# Fitting a minibinder to biotin ligase

A proline at the start of a helix, flanked by acidic residues, marks this site on biotin--[acetyl-CoA-carboxylase] ligase from the PVC group of bacteria.

The target sequence, possibly one domain of the enzyme: MEFRFHRKETTASTNADAREGRPGDVFVAEFQTAGRGRLDHEWHAARGENLTFSVVLDAADMSPAEVATFPLVVGLAVTRAVGALLGSSFQVAVKWPNDVLVGGRKICGILCERNGDAVIAGVGLNVNQTDFPSEIAARATSLRLIAGSPFDRDGVLNGIIAEIGDMHSRWLRGGFAALRGAFAAVDCLKGREVAVLATDGDAAPIKGLCGGVQEDGSLLVGETRVYAGEAHVSEIGLTP

The starting 72-residue minibinder: MRKIEIALKKLRKLDNSPPPEELVRASIRWILKKYKFSKEDKEELQRVSAENLSPEMKEILKSVVEEVIKNE

Predicted structure:
């Protein structure tokens, strides 16, 4: 699949730009004035140091339930690209439903949306940023912080887009079910005690031993399939 | 040939690991529109589904088919 790159210095959001695109279009910006993550969390990216882009991909034969799995497909693709850059000594993982972590710190956020017969994958990756707002500094990282030297952002972008194209092609053929085995290897929650905080804020957390991400993209927590929320690993305290 | 088989395959995936009912219903509506199911096609899908889907999924399918026909 060939990709066409459209670059801007500033835009409201690259997902919004991508709504006007067609499969194969990649919209790249240095800064977003209305950048958002999942659940309307703000995306914090320094101008010129990171990657902020959205790619338009075919989903004409994918139902709403199938498209709901696509953030995990993108997460898997990003783990493969980041893993190739950092080497085997660093644990690159997906935290369900849409975060990529290295060493337990967030390096990438993903926001997908359907647009007609297409799906838009919005990706924010911390590449060369070393200073983060105090609110997130303890839980954020970048390729530069991990490796100790800066990266060529265009090279990183091309590597991620190649992996997204490959995973998307596999997803079209066999859905998330075909990728679930590969996903299990990068699923940072599987086998851990987790708590999932509901998105509505008033429901009690769902807690239990995590069985990992299922064929439909849900997280199995104890006996419960969870379809949305914020997952956290539970720690054993000194006084139970 | 193929739209009934495609629809049944997608419905079996939904039935095997059902997401929330709203997403199931959205997916069924999408299937019927995307593959341009006629009234006869919808009836055939329901007949084939009778032996292939859980009672719960069959009821949801019936409900969505009735909704779509009413709105045509």
């Amino acid at each position: 699949m060939e990709f066409r790159f459209h670059r801007k210095e500033t835009t409201a959001s690259t997902n919004a730009d991508a709504r006007e695109g067609r499969p194969g279009d990649v919209f790249v910006a240095e800064f977003q004035t209305a950048g958002r993550g999942r659940l309307d969390h703000e995306w914090h990216a320094a101008r010129g140091e990171n990657l902020t882009f959205s790619v338009v991909l075919d989903a004409a034969d994918m139902s709403p339930a199938e498209v709901a799995t696509f953030p995990l497909v993108v997460g898997l693709a990003v783990t493969r690209a980041v893993g190739a850059l950092l080497g085997s000594s660093f644990q690159v993982a997906v935290k369900w439903p849409n975060d990529v972590l290295v060493g337990g710190r967030k390096i990438c956020g993903i926001l997908c949306e359907r647009n007609g017969d297409a799906v838009i994958a919005g990706v924010g990756l911390n590449v060369n940023q070393t200073d983060f707002p105090s609110e997130i500094a303890a839980r954020a990282t970048s390729l530069r912080l991990i490796a100790g030297s800066p990266f060529d952002r265009d090279g990183v972008l091309n590597g991620i887009i190649a992996e997204i194209g490959d995973m998307h092609s596999r997803w079209l053929r066999g859905g998330f079910a075909a990728l679930r085995g590969a996903f299990a290897a990068v699923d940072c929650l599987k086998g851990r005690e987790v708590a999932v905080l509901a998105t509505d804020g008033d429901a009690a957390p769902i807690k239990g031993l995590c069985g990992g991400v299922q064929e439909d993209g849900s997280l199995l927590v104890g006996e419960t399939r969870v379809y949305a929320g914020e997952a956290h690993v539970s720690e054993i305290g000194l006084t139970p | 040939m193929r739209k009934i088989e495609i629809a049944l395959k997608k419905l079996r995936k939904l039935d095997n690991s059902p997401p929330p009912e709203e997403l199931v219903r959205a997916s069924i509506r999408w299937i019927l529109k995307k593959y341009k199911f006629s009234k006869e096609d919808k009836e055939e899908l329901q007949r084939v589904s009778a032996e292939n889907l859980s009672p719960e999924m069959k009821e949801i399918l019936k409900s969505v088919v009735e909704e779509v026909i009413k709105n045509e």

Every verdict on binding is a prediction from a modeled interface, so structures and outcomes alike are computed rather than measured. Each variant is made from, and compared with, the baseline, meaning the best design so far.

## The binder's two contact helices and their loop

Is the predicted effect of Leu23Gln on affinity enhancing, neutral, or detrimental?

Strongly detrimental. Leu23, in the binder's second helix, rests against target Pro64 and Ala65, whereas glutamine keeps only Ala65. Binder Trp30 picks up target Arg114, but a polar amide is probably poor cover for this nonpolar patch.

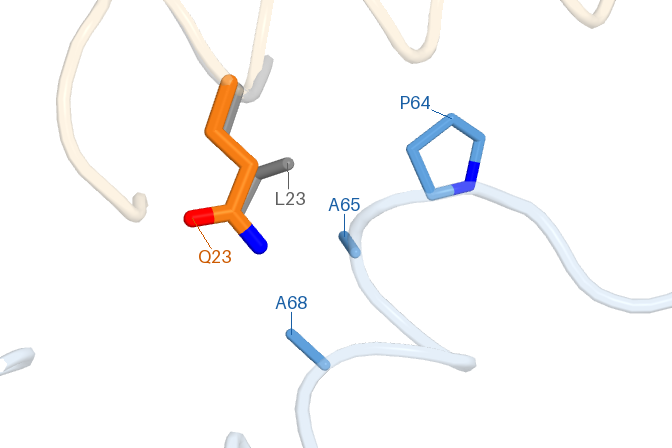
Leu23Gln beside target Pro64, Ala65 and Ala68, with the old side chain gray, the new one orange and target residues blue. Throughout, dashed lines are the polar contacts of just the one model drawn; the description keeps to bonds found in a majority of the models.

Is Lys10Glu/Pro19Asp expected to improve, impair, or maintain binding?

It likely impairs binding severely. In the first helix, Lys10 hydrogen-bonds to the backbone of target Asp61 and forms a salt bridge with Glu66, while the loop's Pro19 lies against target Tyr227. The variant cannot be placed reliably. Two new carboxylates may be repelled by this acidic surface, though neither mutation is tested alone.

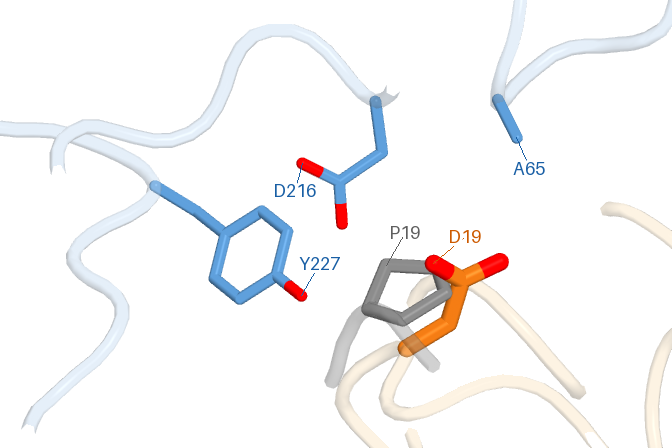
Pro19Asp with target Ala65, Asp216 and Tyr227.

Does Trp30Val make the modeled binder stickier?

No, far less sticky. Trp30 spreads from the second helix across target Asp61, Met62, Ser63 and Pro64, and with valine no dependable binding arrangement emerges. A small branched side chain presumably cannot span that stretch.

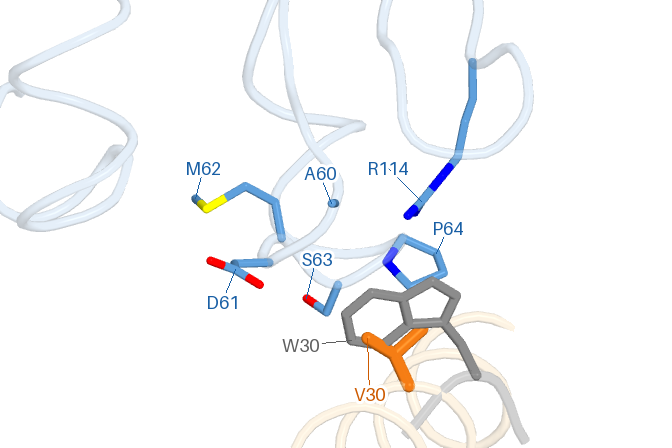
Trp30Val with target Ala60 through Pro64 and Arg114.

Does the Lys10Ile variant lose predicted affinity?

No, affinity is roughly preserved, and the baseline keeps lysine. Isoleucine gives up the bonds to target Asp61 and Glu66, while binder Lys34 switches its salt bridge from target Asp117 to Asp61. The Lys10 contacts therefore seem dispensable, or at least replaceable.

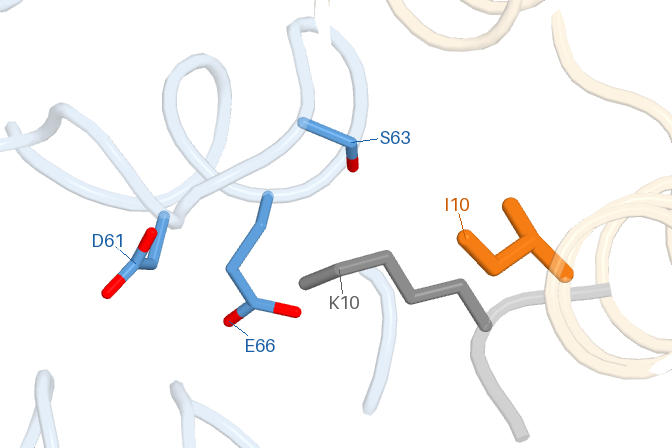
Lys10Ile with target Asp61, Ser63 and Glu66.

Would Tyr35Lys make a stronger or a weaker candidate?

Much weaker, by prediction. Tyr35, in the second helix, only grazes target Asp61, and lysine finds no lasting partner. Elsewhere, binder Lys10 loses both its bonds, and binder Ser17 loses its hydrogen bond to target Arg225. These distant losses suggest that the ring helps hold the binder in shape.

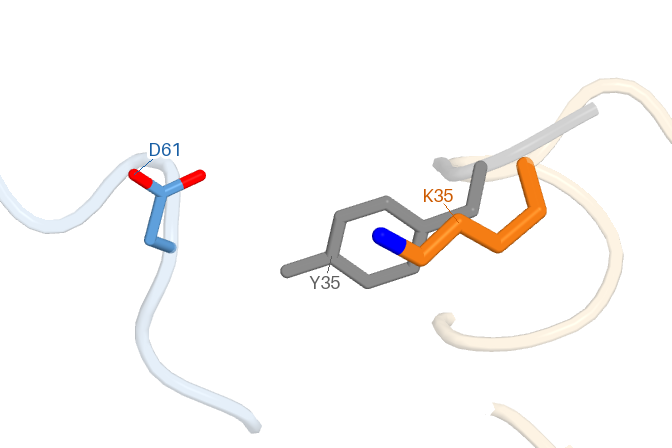
Tyr35Lys with target Asp61.

Does Ser27Met/Lys34Trp count as enhancing, neutral, or detrimental for computed affinity?

Highly detrimental. These second-helix residues hydrogen-bond to the target backbone, Ser27 at Ala65 and Lys34 at Ala60, and Lys34 also pairs with target Asp117. The variant has no trustworthy docking position. Added bulk and lost polar bonds are plausible causes, but the two mutations' shares are unknown.

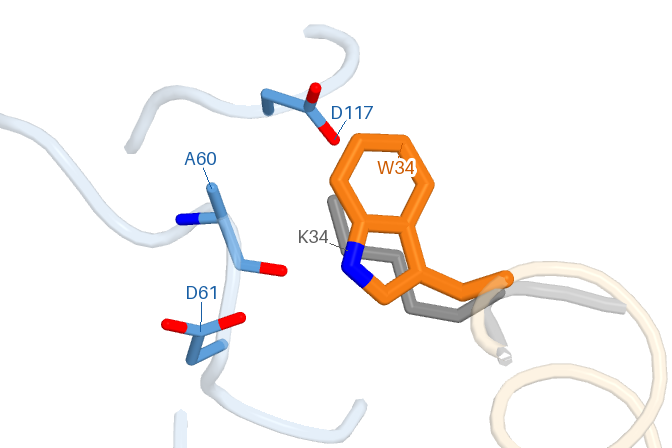
Lys34Trp, overlaid on the earlier design's pose, with target Ala60, Asp61 and Asp117.

Should Leu23Tyr/Tyr35Phe improve, impair, or maintain modeled binding?

It likely impairs it greatly. Leu23 covers target Pro64 and Ala65, and Tyr35 brushes target Asp61, but the variant's placement is too uncertain to show new contacts. The larger residue at 23 may crowd the patch, or the missing hydroxyl at 35 may matter.

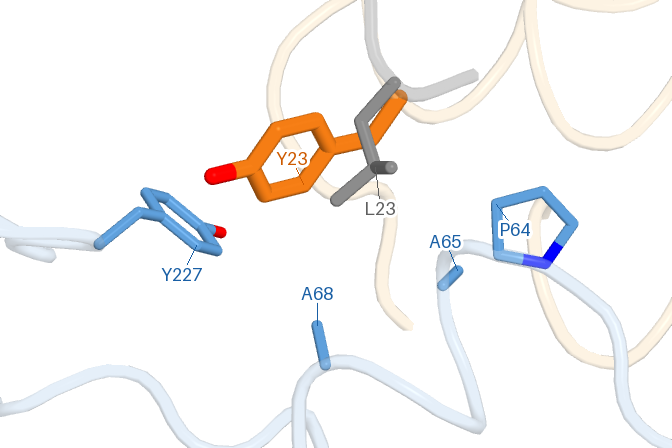
Leu23Tyr with target Pro64, Ala65, Ala68 and Tyr227.

## Around target Ala65 and Glu66

Is Leu14Trp/Tyr35Lys predicted to make the binder stickier?

No, much less sticky. Leu14, in the first helix, hardly reaches target Ala65. Tryptophan settles against it and Lys35 forms a salt bridge with target Asp61, but binder Lys10 and Lys34 lose their hydrogen bonds to the target backbone. Tyr35Lys is very costly alone, so the tryptophan's own effect is unclear.

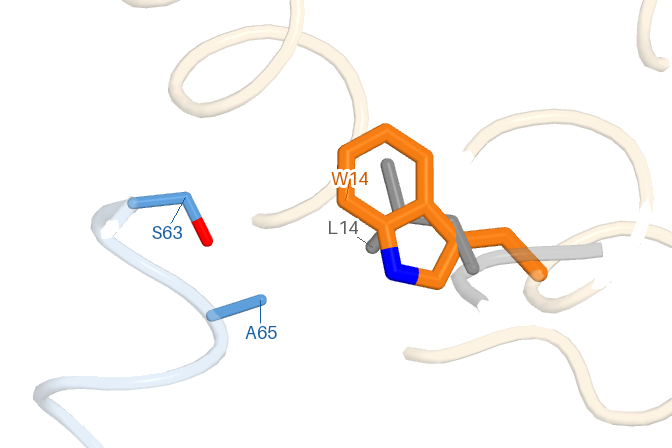
Leu14Trp with target Ser63 and Ala65.

Does the Leu14Tyr variant lose affinity?

Yes, predicted affinity falls. Tyrosine makes fuller contact with target Ala65 than leucine does and hydrogen-bonds to Ser63, yet binder Lys34 loses its salt bridge to target Asp117. Accommodating the rigid ring may shift the binder unfavorably.

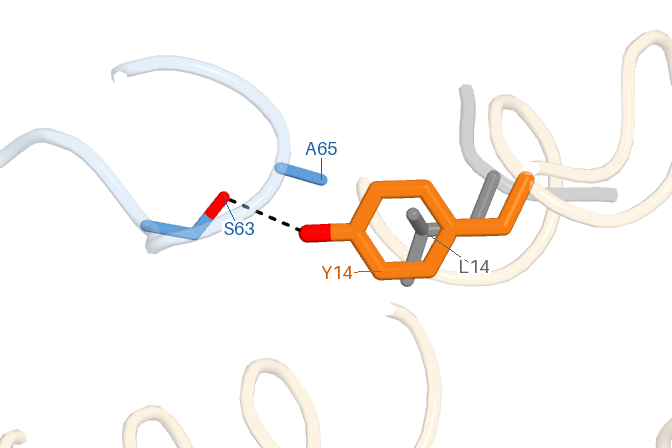
Leu14Tyr with target Ser63 and Ala65.

Would Lys13Glu be a stronger or a weaker candidate?

Neither; its predicted binding is about equivalent, and the mutation is not kept. A salt bridge from the first helix to target Glu66 gives way to two neighboring negative charges. The contacts do not explain this tolerance, though water may screen the pair.

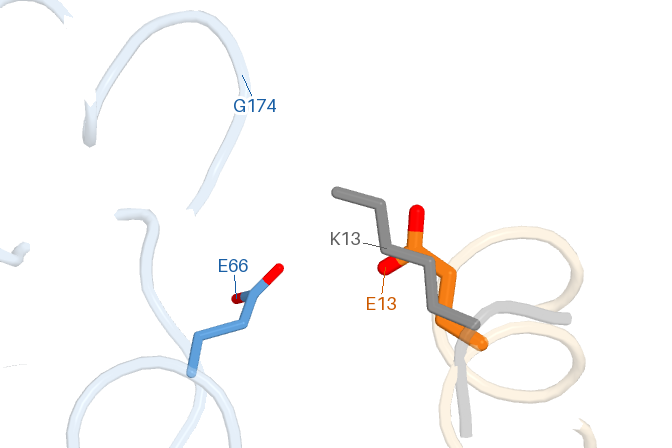
Lys13Glu with target Glu66 and Gly174.

Is Ser27Ala enhancing, neutral, or detrimental for modeled affinity?

Sharply detrimental. Alanine lacks the hydroxyl that bonds to the backbone of target Ala65, and the variant finds no convincing fit. Since alanine generally suits helices, the missing hydrogen bond is the likelier cause than a damaged fold.

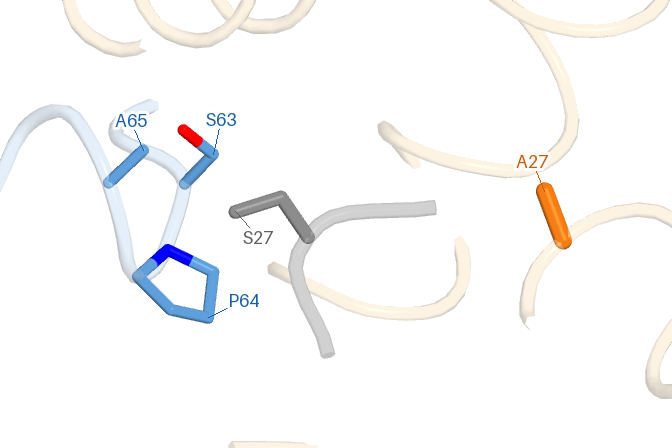
Ser27Ala, overlaid on the earlier design's pose, with target Ser63, Pro64 and Ala65.

Is Leu14Met expected to improve, impair, or maintain binding?

It likely improves binding, and this variant becomes the baseline. Methionine nestles against target Ala65, which leucine only skims. Its flexible, unbranched chain may close the gap without the adjustments that a tyrosine ring seems to demand.

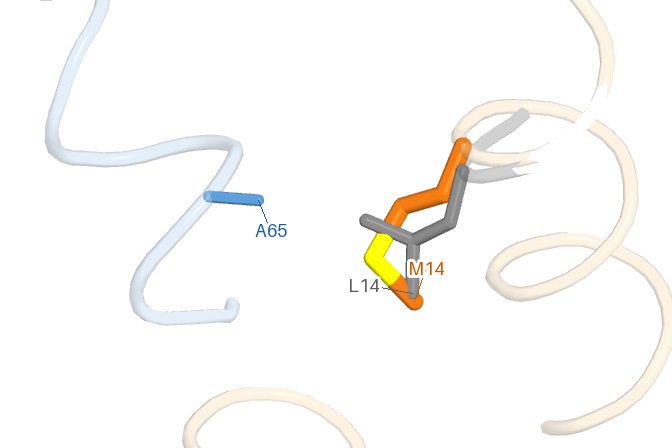
Leu14Met with target Ala65.

## The target loops around Asp61 and Tyr227

Does Trp30Tyr make this baseline stickier?

No, it is predicted to be less sticky. Here Trp30 covers target Asp61 through Pro64, plus Arg114. Tyrosine hydrogen-bonds to target Arg114, Asp117 and the Ala60 backbone, but uncovers Asp61 and Met62. Among other shifts, binder Lys34 loses its hydrogen bond to target Ala60. Broad coverage appears to be worth more than the added polar bonds.

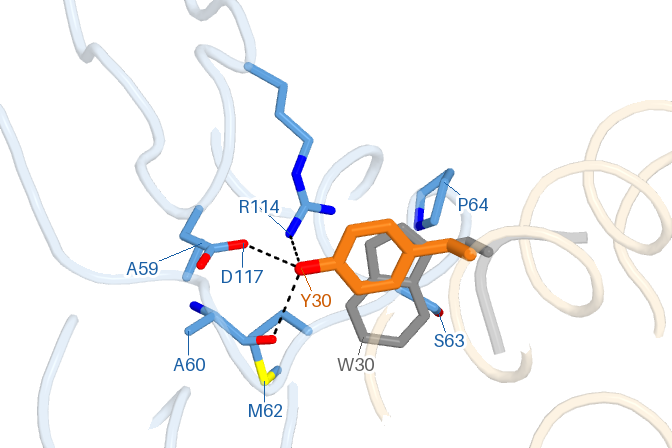
Trp30Tyr with target Ala60, Met62, Ser63, Pro64, Arg114 and Asp117.

Does the Trp30Asp variant lose computed affinity?

Yes, a great deal. Tryptophan's broad contact is removed, and no reliable complex emerges. Aspartate is small, like valine, and also brings negative charge toward target Asp61 and Asp117, which may add repulsion.

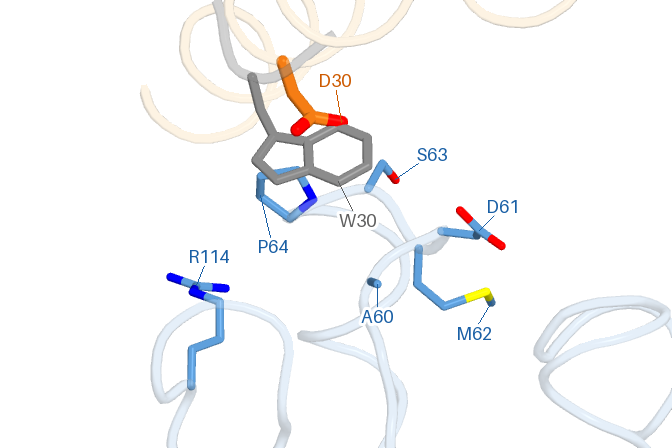
Trp30Asp with target Ala60 through Pro64 and Arg114.

Would Pro19Lys give a stronger or a weaker binder?

Far weaker, the prediction suggests. In this baseline Pro19 lightly touches target Ala65, Asp216 and Tyr227, and lysine lies more fully against all three. The contacts do not explain the loss; proline's rigidity may help shape the binder's loop.

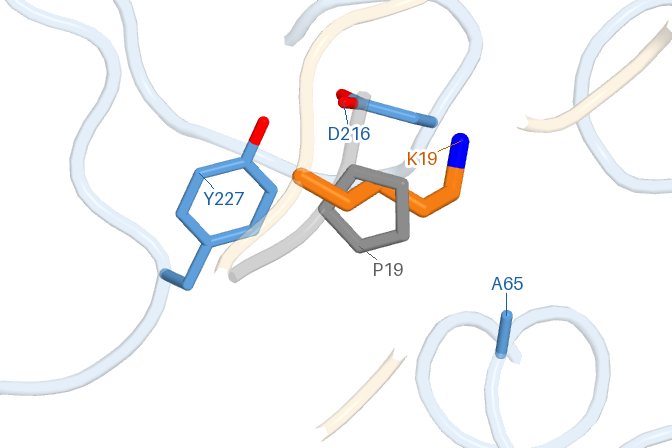
Pro19Lys with target Ala65, Asp216 and Tyr227.

Is the predicted effect of Pro20Val/Lys34Arg on affinity enhancing, neutral, or detrimental?

Enhancing, and both mutations join the baseline. Valine keeps proline's contact with target Tyr227. Arginine retains the hydrogen bond to the target's Ala60 backbone but pairs with Asp61 instead of Asp117. Binder Ser17 gains contact with target Glu215 and a hydrogen bond to the Asp216 backbone, while binder Pro19 settles against Asp216. The loop may be seated better, and arginine may bridge its two partners well, but neither mutation can be credited alone.

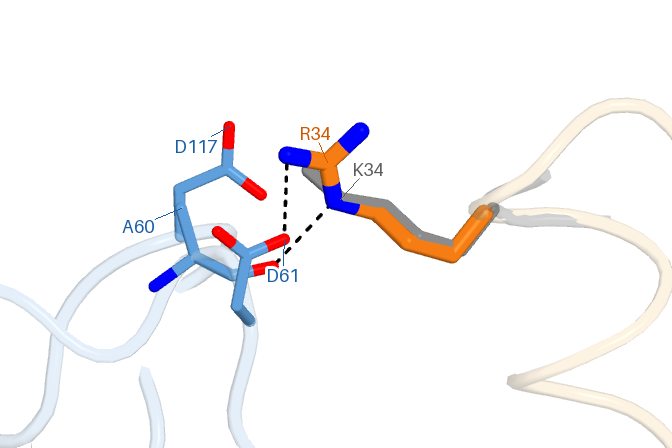
Lys34Arg with target Ala60, Asp61 and Asp117.

## The interface as a whole

The best design carries Leu14Met/Pro20Val/Lys34Arg and is predicted to bind far better than the start.

Its sequence: MRKIEIALKKLRKMDNSPPVEELVRASIRWILKRYKFSKEDKEELQRVSAENLSPEMKEILKSVVEEVIKNE

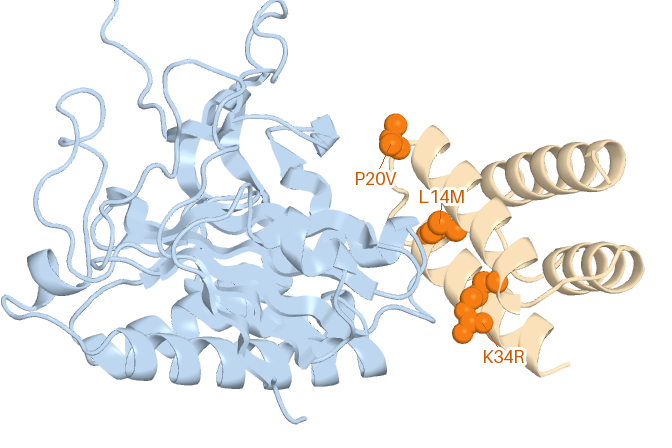
The final complex, with the target pale blue, the binder pale orange and the Leu14Met/Pro20Val/Lys34Arg side chains as orange spheres.

The predictions favor a binder that closely covers the target from Ala60 to Ala65. On the binder, that means a broad tryptophan at 30, a nonpolar leucine at 23, a small hydrogen-bonding serine at 27 and a flexible methionine at 14. They also favor keeping Pro19 in the loop and Tyr35, which ends up hydrogen-bonded to target Asp61. Val20 and Arg34 are favored as a pair, facing target Tyr227 and Asp61 respectively.

The salt bridges from binder positions 10 and 13 appear individually optional. The predictions argue against shrinking Trp30, making position 23 polar, removing the Ser27 hydroxyl, putting tyrosine at 14, or placing lysine at 19 or 35, even where such a mutation adds contacts.